# Reading an antibody interface with a DUF5655 protein

The target is a bacterial DUF5655 domain-containing protein. Its site combines helical surfaces bearing tyrosines and charged side chains with aromatic residues from nearby strands and loops.

Target sequence: MNNPNVDEFLSSLKTFLKNYLTQYKIDFLIKTPKSLKANIHLNEKFFIAVRYNARNGRMDFSLIQDNKRIFGYDNLKEWHYHPYKNPSEHISCDKPSTDKILYEIKKVFEAAK

Starting antibody Fv: VH: QVQLQESGPGLVKPSETLSLTCTVSGFSVSGYPLHWVRQAPGKGLEWLGVILLAGITVYNTPFTSRLTISVDTSKNQFSLKLSSVTAADTAVYYCARDNIGYFDHWGQGTLVTVSS VL: EIVLTQSPDFQSVTPKEKVTITCRASQSVISDLHWYQQKPDQSPKLLIKHVSTLQSGIPSRFSGSGSGTDFTLTINSLEAEDAATYYCQQGNYNPFTFGQGTKLEIK

Predicted starting complex, target first:
Amino acid sequence: MNNPNVDEFLSSLKTFLKNYLTQYKIDFLIKTPKSLKANIHLNEKFFIAVRYNARNGRMDFSLIQDNKRIFGYDNLKEWHYHPYKNPSEHISCDKPSTDKILYEIKKVFEAAK
Amino acid sequence: QVQLQESGPGLVKPSETLSLTCTVSGFSVSGYPLHWVRQAPGKGLEWLGVILLAGITVYNTPFTSRLTISVDTSKNQFSLKLSSVTAADTAVYYCARDNIGYFDHWGQGTLVTVSS
Amino acid sequence: EIVLTQSPDFQSVTPKEKVTITCRASQSVISDLHWYQQKPDQSPKLLIKHVSTLQSGIPSRFSGSGSGTDFTLTINSLEAEDAATYYCQQGNYNPFTFGQGTKLEIK
């Protein structure tokens, strides 16, 4: 399956945010047809850093608390996640859907706030 | 075929630790958040807690000092330990799979009776 | 904690009648509200997810509606096998919470 373009990826992301969050603000740092760098602010201390490259399908979803990543998923080499207690660790996993990634990040946010 | 199955002792003495295991098949315990829910006889459903993909546990407030949920990926199982039980902990205990906010599969439930 | 309050607690109903069960949340759960059926000595069974989406295999006489804080489960033509206890559940916030249940019996 071909990688979605940034607009398709962003549409899926926004649909999740609308259906599961009462309050958020998206700050776009880079938005081109092929590259997305956005911060989704959940409150004054937490945001989700989203990075997407449509050319190669690379993605990074990171929950940031006070400028530190506390949880995240990326596929830099293979799909893996960064566990909440040890965020510098890389734990291999099967390819998750974007909705499962965002749902898990939301649940970690709720536990950490 | 997705299945969850609770197992453990049906009778536990007061002040001891209730220990249950949920064995899953048709999916990996590391692929979904997994929950414990209980139901006292003749009562409604009470959420106990969840273990998330990253191993983070969230417990319902009344249970935070007594409840431990853990996972064993090599056996494709997750477990519940509830310490210092009383008769009020007598219930049917269910394990359940979380599919983005709802429970799409439940175990059959196991009755645990707390009695001397 | 989100409190879900169902109404009624109990209803005795005649087959083929329309049944409505309500679930009110103490604060908005947006659309993360789900319905389960539980028959005696069985585990809960998912009926409806995300307010209005029927789970595969559930008869079309079941439907759901609502948003935010007010939600409804409807059984358009009650059948004898629908005698059960029904629960709403929210999964938007931890702790997950259930309504207190609505028991339906057949007259």

All structures and binding outcomes here are computational estimates, and none has been measured. Binder residues carry VH or VL, while unprefixed residues belong to the target. Numbering runs sequentially along each chain. Each variant is made from, and compared with, the working design, meaning the best so far.

## The CDR3 loops and the helices

Would the binder hold the target more firmly with VH I100W?

Result: No, the predicted hold is far weaker. VH Ile100 nestles among Tyr20, Asp99, Lys100 and Tyr103. The variant cannot be placed reliably, perhaps because tryptophan is too bulky for that space.

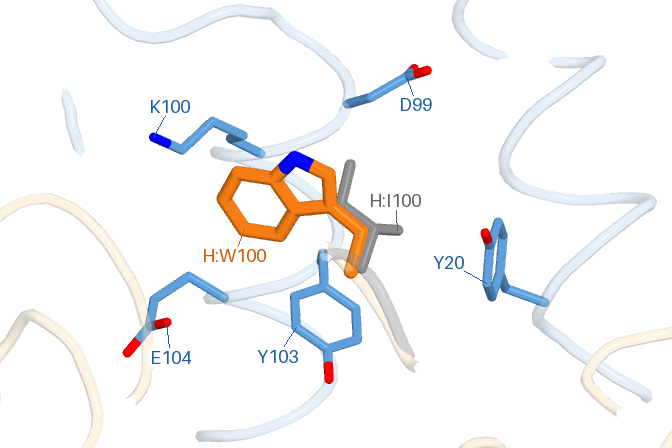
VH I100W is overlaid on the earlier pose near Tyr20 and Tyr103, with the old side chain gray, the new one orange and target residues blue. These views use one predicted model apiece and draw its polar contacts as dashes; the text counts only contacts that most of the models share.

How do VH Y32V and VL N92E affect recognition?

Result: Predicted recognition suffers. VL Glu92 forms a salt bridge with Lys106, and VH position 32 still only grazes Lys100. Elsewhere, VH Leu53 loses its backbone hydrogen bonds to Tyr81 and Glu104, which may outweigh the new charge pair.

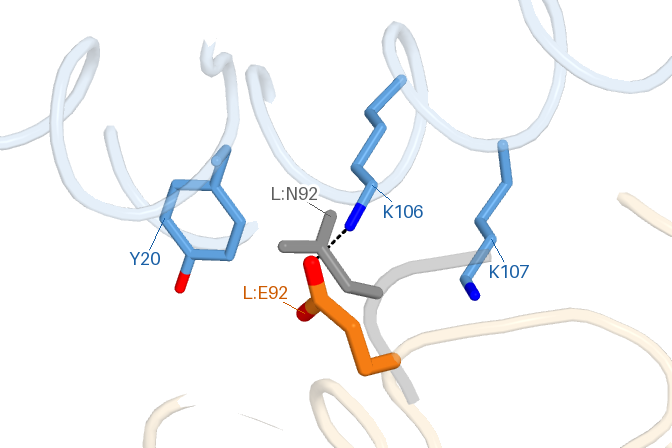
VL N92E is shown with Tyr20, Lys106 and Lys107.

Does VL N92Y weaken the interaction?

Result: No, the modelled interaction tightens, and this becomes the working design. Tyrosine gives up asparagine's side-chain hydrogen bond to Lys106 but rests against Tyr20 and Lys106, adding a backbone bond to Lys107. An aromatic ring plausibly suits both the neighbouring ring and lysine's hydrocarbon stem.

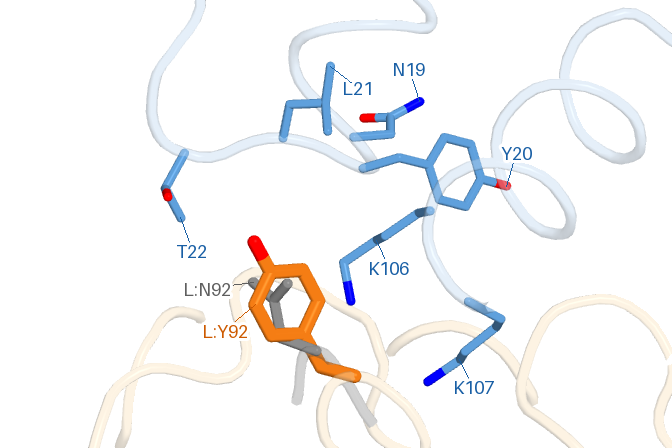
VL N92Y is shown with Tyr20, Lys106 and Lys107.

## Across the VH loops

Would VH L52W give a firmer hold?

Result: No, the computed hold is weaker. In CDR-H2, tryptophan keeps leucine's contact with Lys107 and reaches Tyr103, but VH Ala54 loses its packing against Tyr84. The larger ring may disturb how the loop sits.

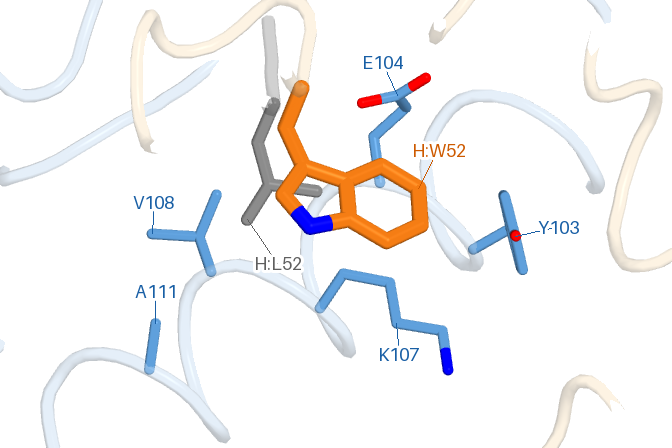
VH L52W is shown with Tyr103 and Lys107.

What do VH L52S and VH G101Q do to recognition?

Result: Predicted recognition suffers badly, and no dependable arrangement emerges. VH Leu52 normally touches Lys107, while the VH Gly101 backbone bonds to Tyr103. Lost packing, crowding where glycine sits, or both could be responsible.

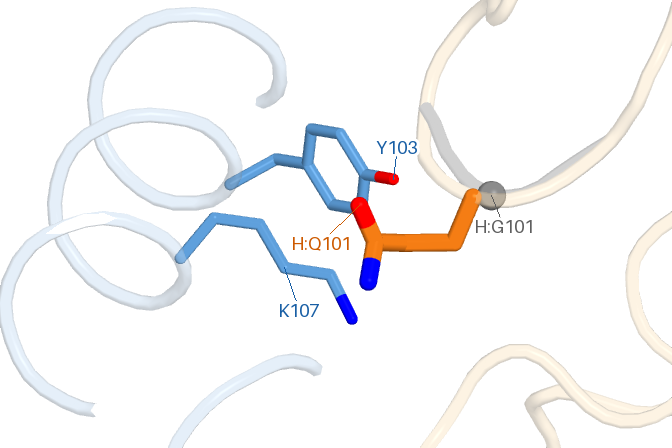
VH G101Q is overlaid on the earlier pose beside Tyr103 and Lys107.

Does VH I56L weaken the interaction?

Result: No, the modelled interaction is essentially unaffected, so isoleucine stays. Leucine keeps the contacts with Tyr84 and Ala111 and adds Val108, suggesting that either hydrophobic shape covers this patch adequately.

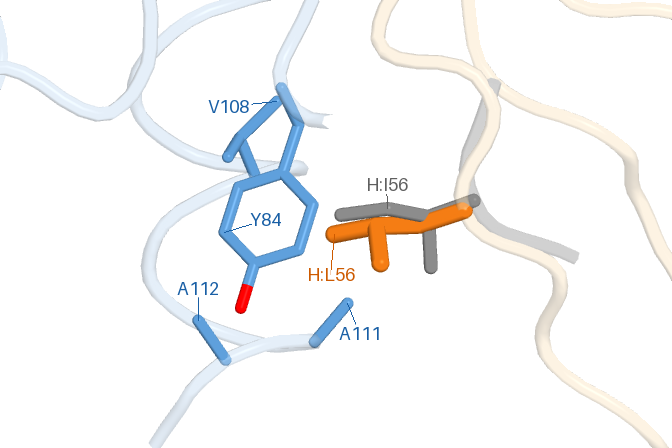
VH I56L is shown with Tyr84, Val108 and Ala111.

Would the binder hold on more firmly with VH G31K?

Result: No, it is predicted to hold less firmly. This CDR-H1 position keeps its backbone bond to Lys100 and gains a salt bridge with Asp94. The contacts do not explain the decline.

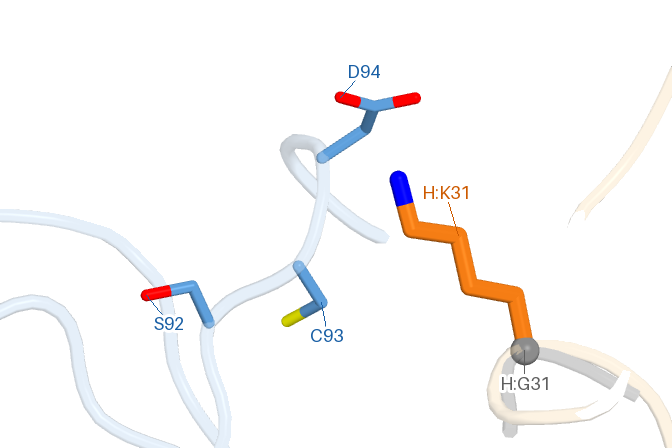
VH G31K is shown with Ser92, Cys93 and Asp94.

How does VH G31S affect recognition?

Result: Computed recognition looks essentially the same, and glycine stays. The backbone bond to Lys100 persists, and the small serine side chain seems to fit without adding a contact.

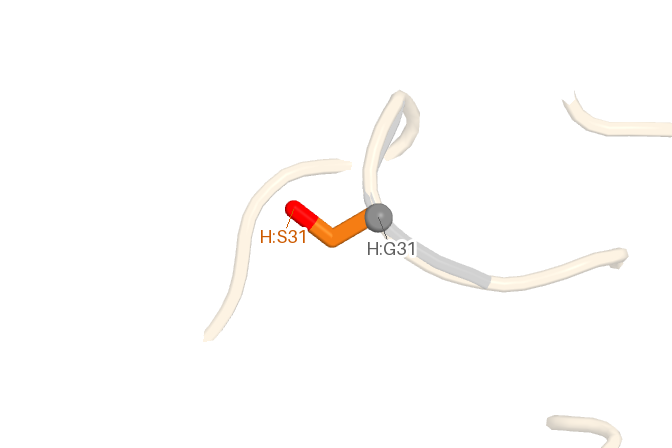
VH G31S is shown with no target residue close enough to draw.

## The VL loops

Do VL S31K and VL D32L weaken the interaction?

Result: No, the predicted interaction tightens, and both CDR-L1 substitutions enter the working design. VL Asp32 only brushes Tyr103, whereas leucine settles against Tyr20. VL Lys31 just reaches Asn19, where serine has no lasting contact. Hydrophobic cover for Tyr20 is a plausible reason, though neither substitution is tested alone.

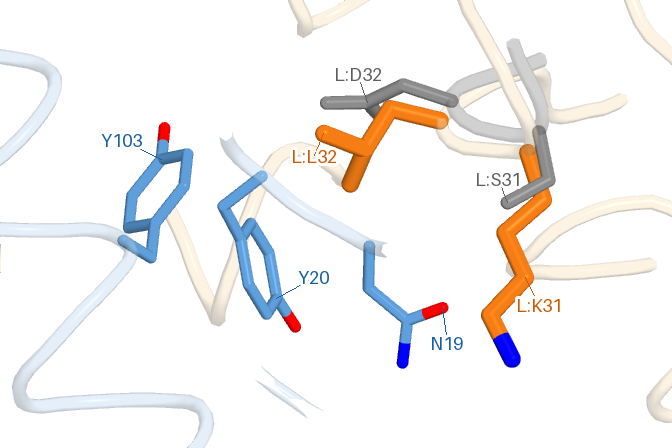
VL D32L and VL S31K are shown with Asn19, Tyr20 and Tyr103.

Would VL K31S with VL N94K give a firmer hold?

Result: No, the modelled hold is far weaker. VL position 31 grazes Asn19 either way. VL Lys94 bonds to the Glu110 backbone, but VL Tyr92 loses Tyr20 and VL Gly91 loses its bond to Lys107. The new contact may come at the cost of unseating CDR-L3.

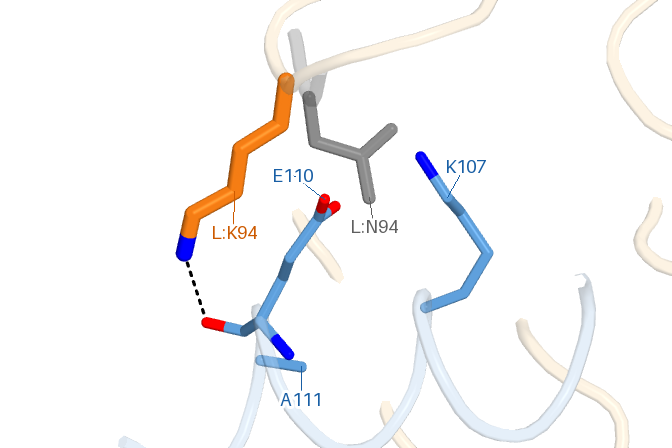
VL N94K is shown with Lys107, Glu110 and Ala111.

## VH around Tyr81 and Glu104

What is the effect of VH L53F and VH D98V on recognition?

Result: Predicted recognition falls sharply, with no trustworthy placement. In the working design, VH Leu53 lies against Phe71, Tyr81 and Glu104, and VH Asp98 hydrogen-bonds to Tyr103. Phenylalanine may crowd the first site, and valine's side chain cannot supply that bond.

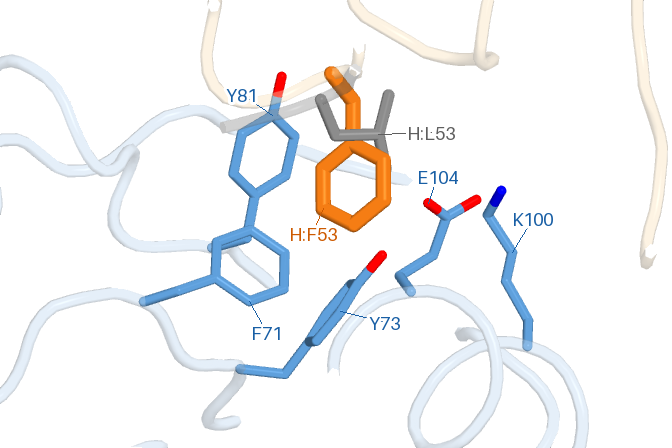
VH L53F is overlaid on the earlier pose near Phe71, Tyr81 and Glu104.

Do VH G31E and VH L52Y weaken the interaction?

Result: Yes, the computed interaction weakens. VH Glu31 brings a negative charge close to Asp94. VH Tyr52 adds packing against Glu104, but VH Pro33 loses that contact and VH Leu53 loses Phe71. Repulsion and extra bulk could each contribute.

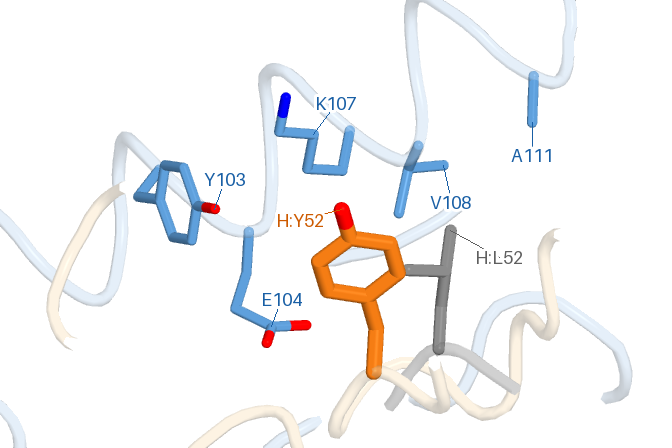
VH L52Y is shown with Glu104 and Lys107.

## Across both chains

Would VH S30R, VH A54S and VL Q55H make the hold firmer?

Result: No, the predicted hold is about as firm as before, and none is kept. VH Arg30 adds a salt bridge with Glu89 and touches Ile91. VH Ser54 preserves alanine's contacts, and VL position 55 still has no stable partner. The added contacts bring no evident benefit.

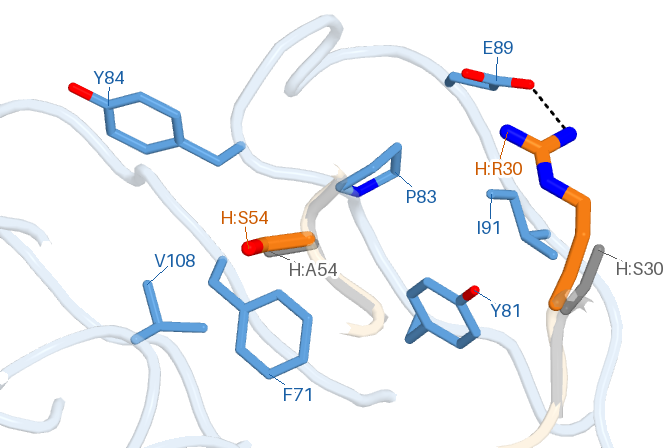
VH A54S and VH S30R are shown with Phe71, Tyr84, Glu89 and Ile91.

How do VH S30M, VL Y92W and VL Y93M affect recognition?

Result: Modelled recognition improves, and all three join the working design. VH Met30 adds packing against Ile91. VL Trp92 gives up a hydrogen bond to the Tyr20 backbone but extends its packing to Thr22, while VL position 93 remains peripheral. Broader nonpolar contact may explain the shared gain.

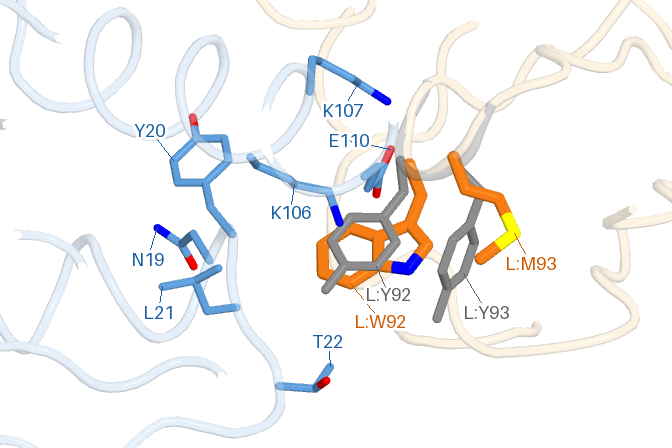
VL Y92W and VL Y93M are shown with Tyr20, Thr22, Lys106 and Glu110.

Do VH L52Y, VH A54L and VL M93W weaken the interaction?

Result: Yes, the predicted interaction weakens greatly. VH Leu54 loses alanine's packing against Phe71, Tyr84 and Val108, along with its backbone bonds to Tyr84 and Lys85. VH Tyr52 still contacts Lys107, which VL Trp93 only skims. Leucine may be too large for its recess, although the three effects cannot be separated.

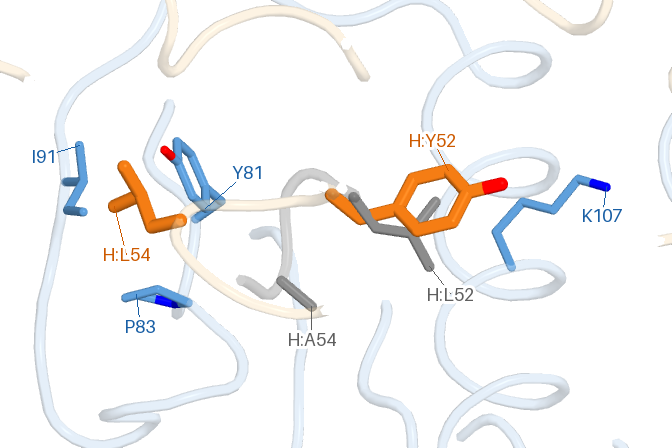
VH A54L and VH L52Y are shown near Tyr81, Pro83 and Lys107, with the old binder overlaid on the new pose.

Would the binder hold more firmly with VH M30L, VL L32Y and VL G91Q?

Result: No, the computed hold is less firm. VH Leu30 keeps methionine's contacts, but VL Tyr32 trades packing against Tyr20 and Tyr103 for a bond to the Asn19 backbone. VL Gln91 retains its backbone bond to Lys107, while VL Trp92 loses its own. These losses suggest a poorer fit on the VL side.

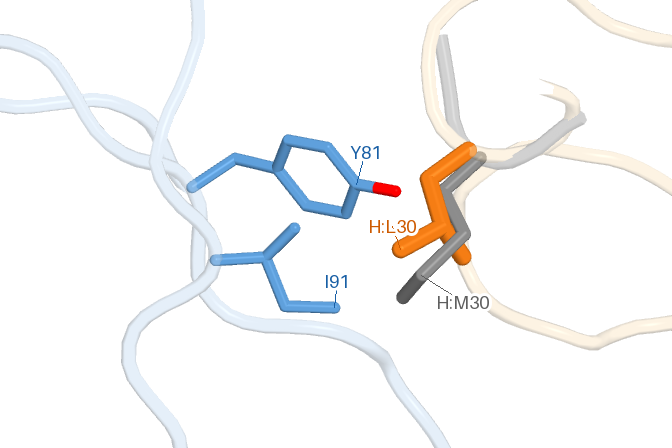
VH M30L is shown with Tyr81 and Ile91.

What do VH P33L and VL L32R do to recognition?

Result: Predicted recognition suffers greatly. VH position 33 shifts its contact from Glu104 to Tyr103. VL Arg32 leaves Tyr103, bonds to Tyr20 and pairs with Asp99. Meanwhile VH Leu53 and VL Gly91 lose their backbone bonds, suggesting that the larger side chains displace both chains.

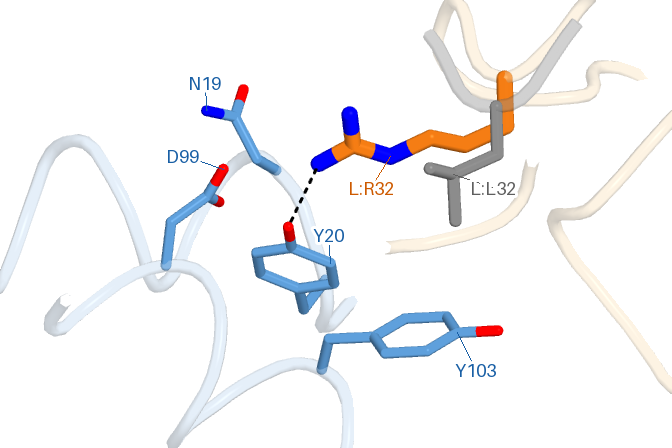
VL L32R is shown with Tyr20, Asp99 and Tyr103.

## The whole interface

The best design carries VH S30M and VL S31K, D32L, N92W and Y93M. It is predicted to bind far better than the start, with a confidently modelled interface.

Final antibody Fv: VH: QVQLQESGPGLVKPSETLSLTCTVSGFSVMGYPLHWVRQAPGKGLEWLGVILLAGITVYNTPFTSRLTISVDTSKNQFSLKLSSVTAADTAVYYCARDNIGYFDHWGQGTLVTVSS VL: EIVLTQSPDFQSVTPKEKVTITCRASQSVIKLLHWYQQKPDQSPKLLIKHVSTLQSGIPSRFSGSGSGTDFTLTINSLEAEDAATYYCQQGWMNPFTFGQGTKLEIK

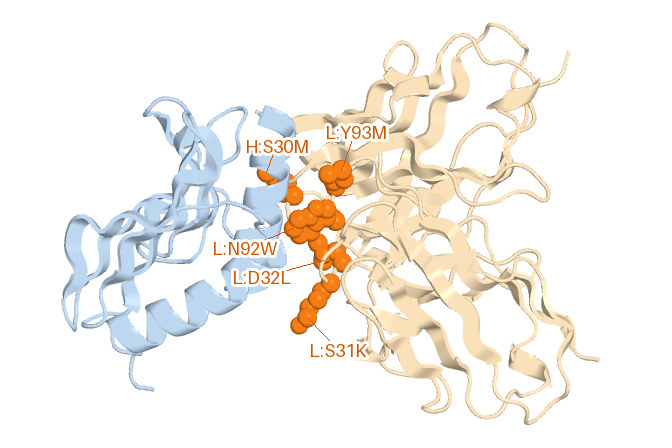
The final complex shows the target in pale blue and the binder in pale orange, with side chains that differ from the start as orange spheres.

The predictions favor nonpolar cover around Tyr20 and Tyr103, supplied by VH Ile100 and VL Leu32, and an aromatic residue at VL 92 spanning Tyr20 and Lys106. VH Asp98 and the VH Gly101 backbone provide hydrogen bonds to Tyr103, while the CDR-L3 backbone engages Lys106 and Lys107.

In CDR-H2, they favor leucines at VH 52 and 53, a small alanine or serine at VH 54, and isoleucine or leucine at VH 56. VH 31 does best small and uncharged. The predictions argue against large rings at VH 52 and 100, and against adding charges merely to make salt bridges, since no variant gaining one improves on the working design.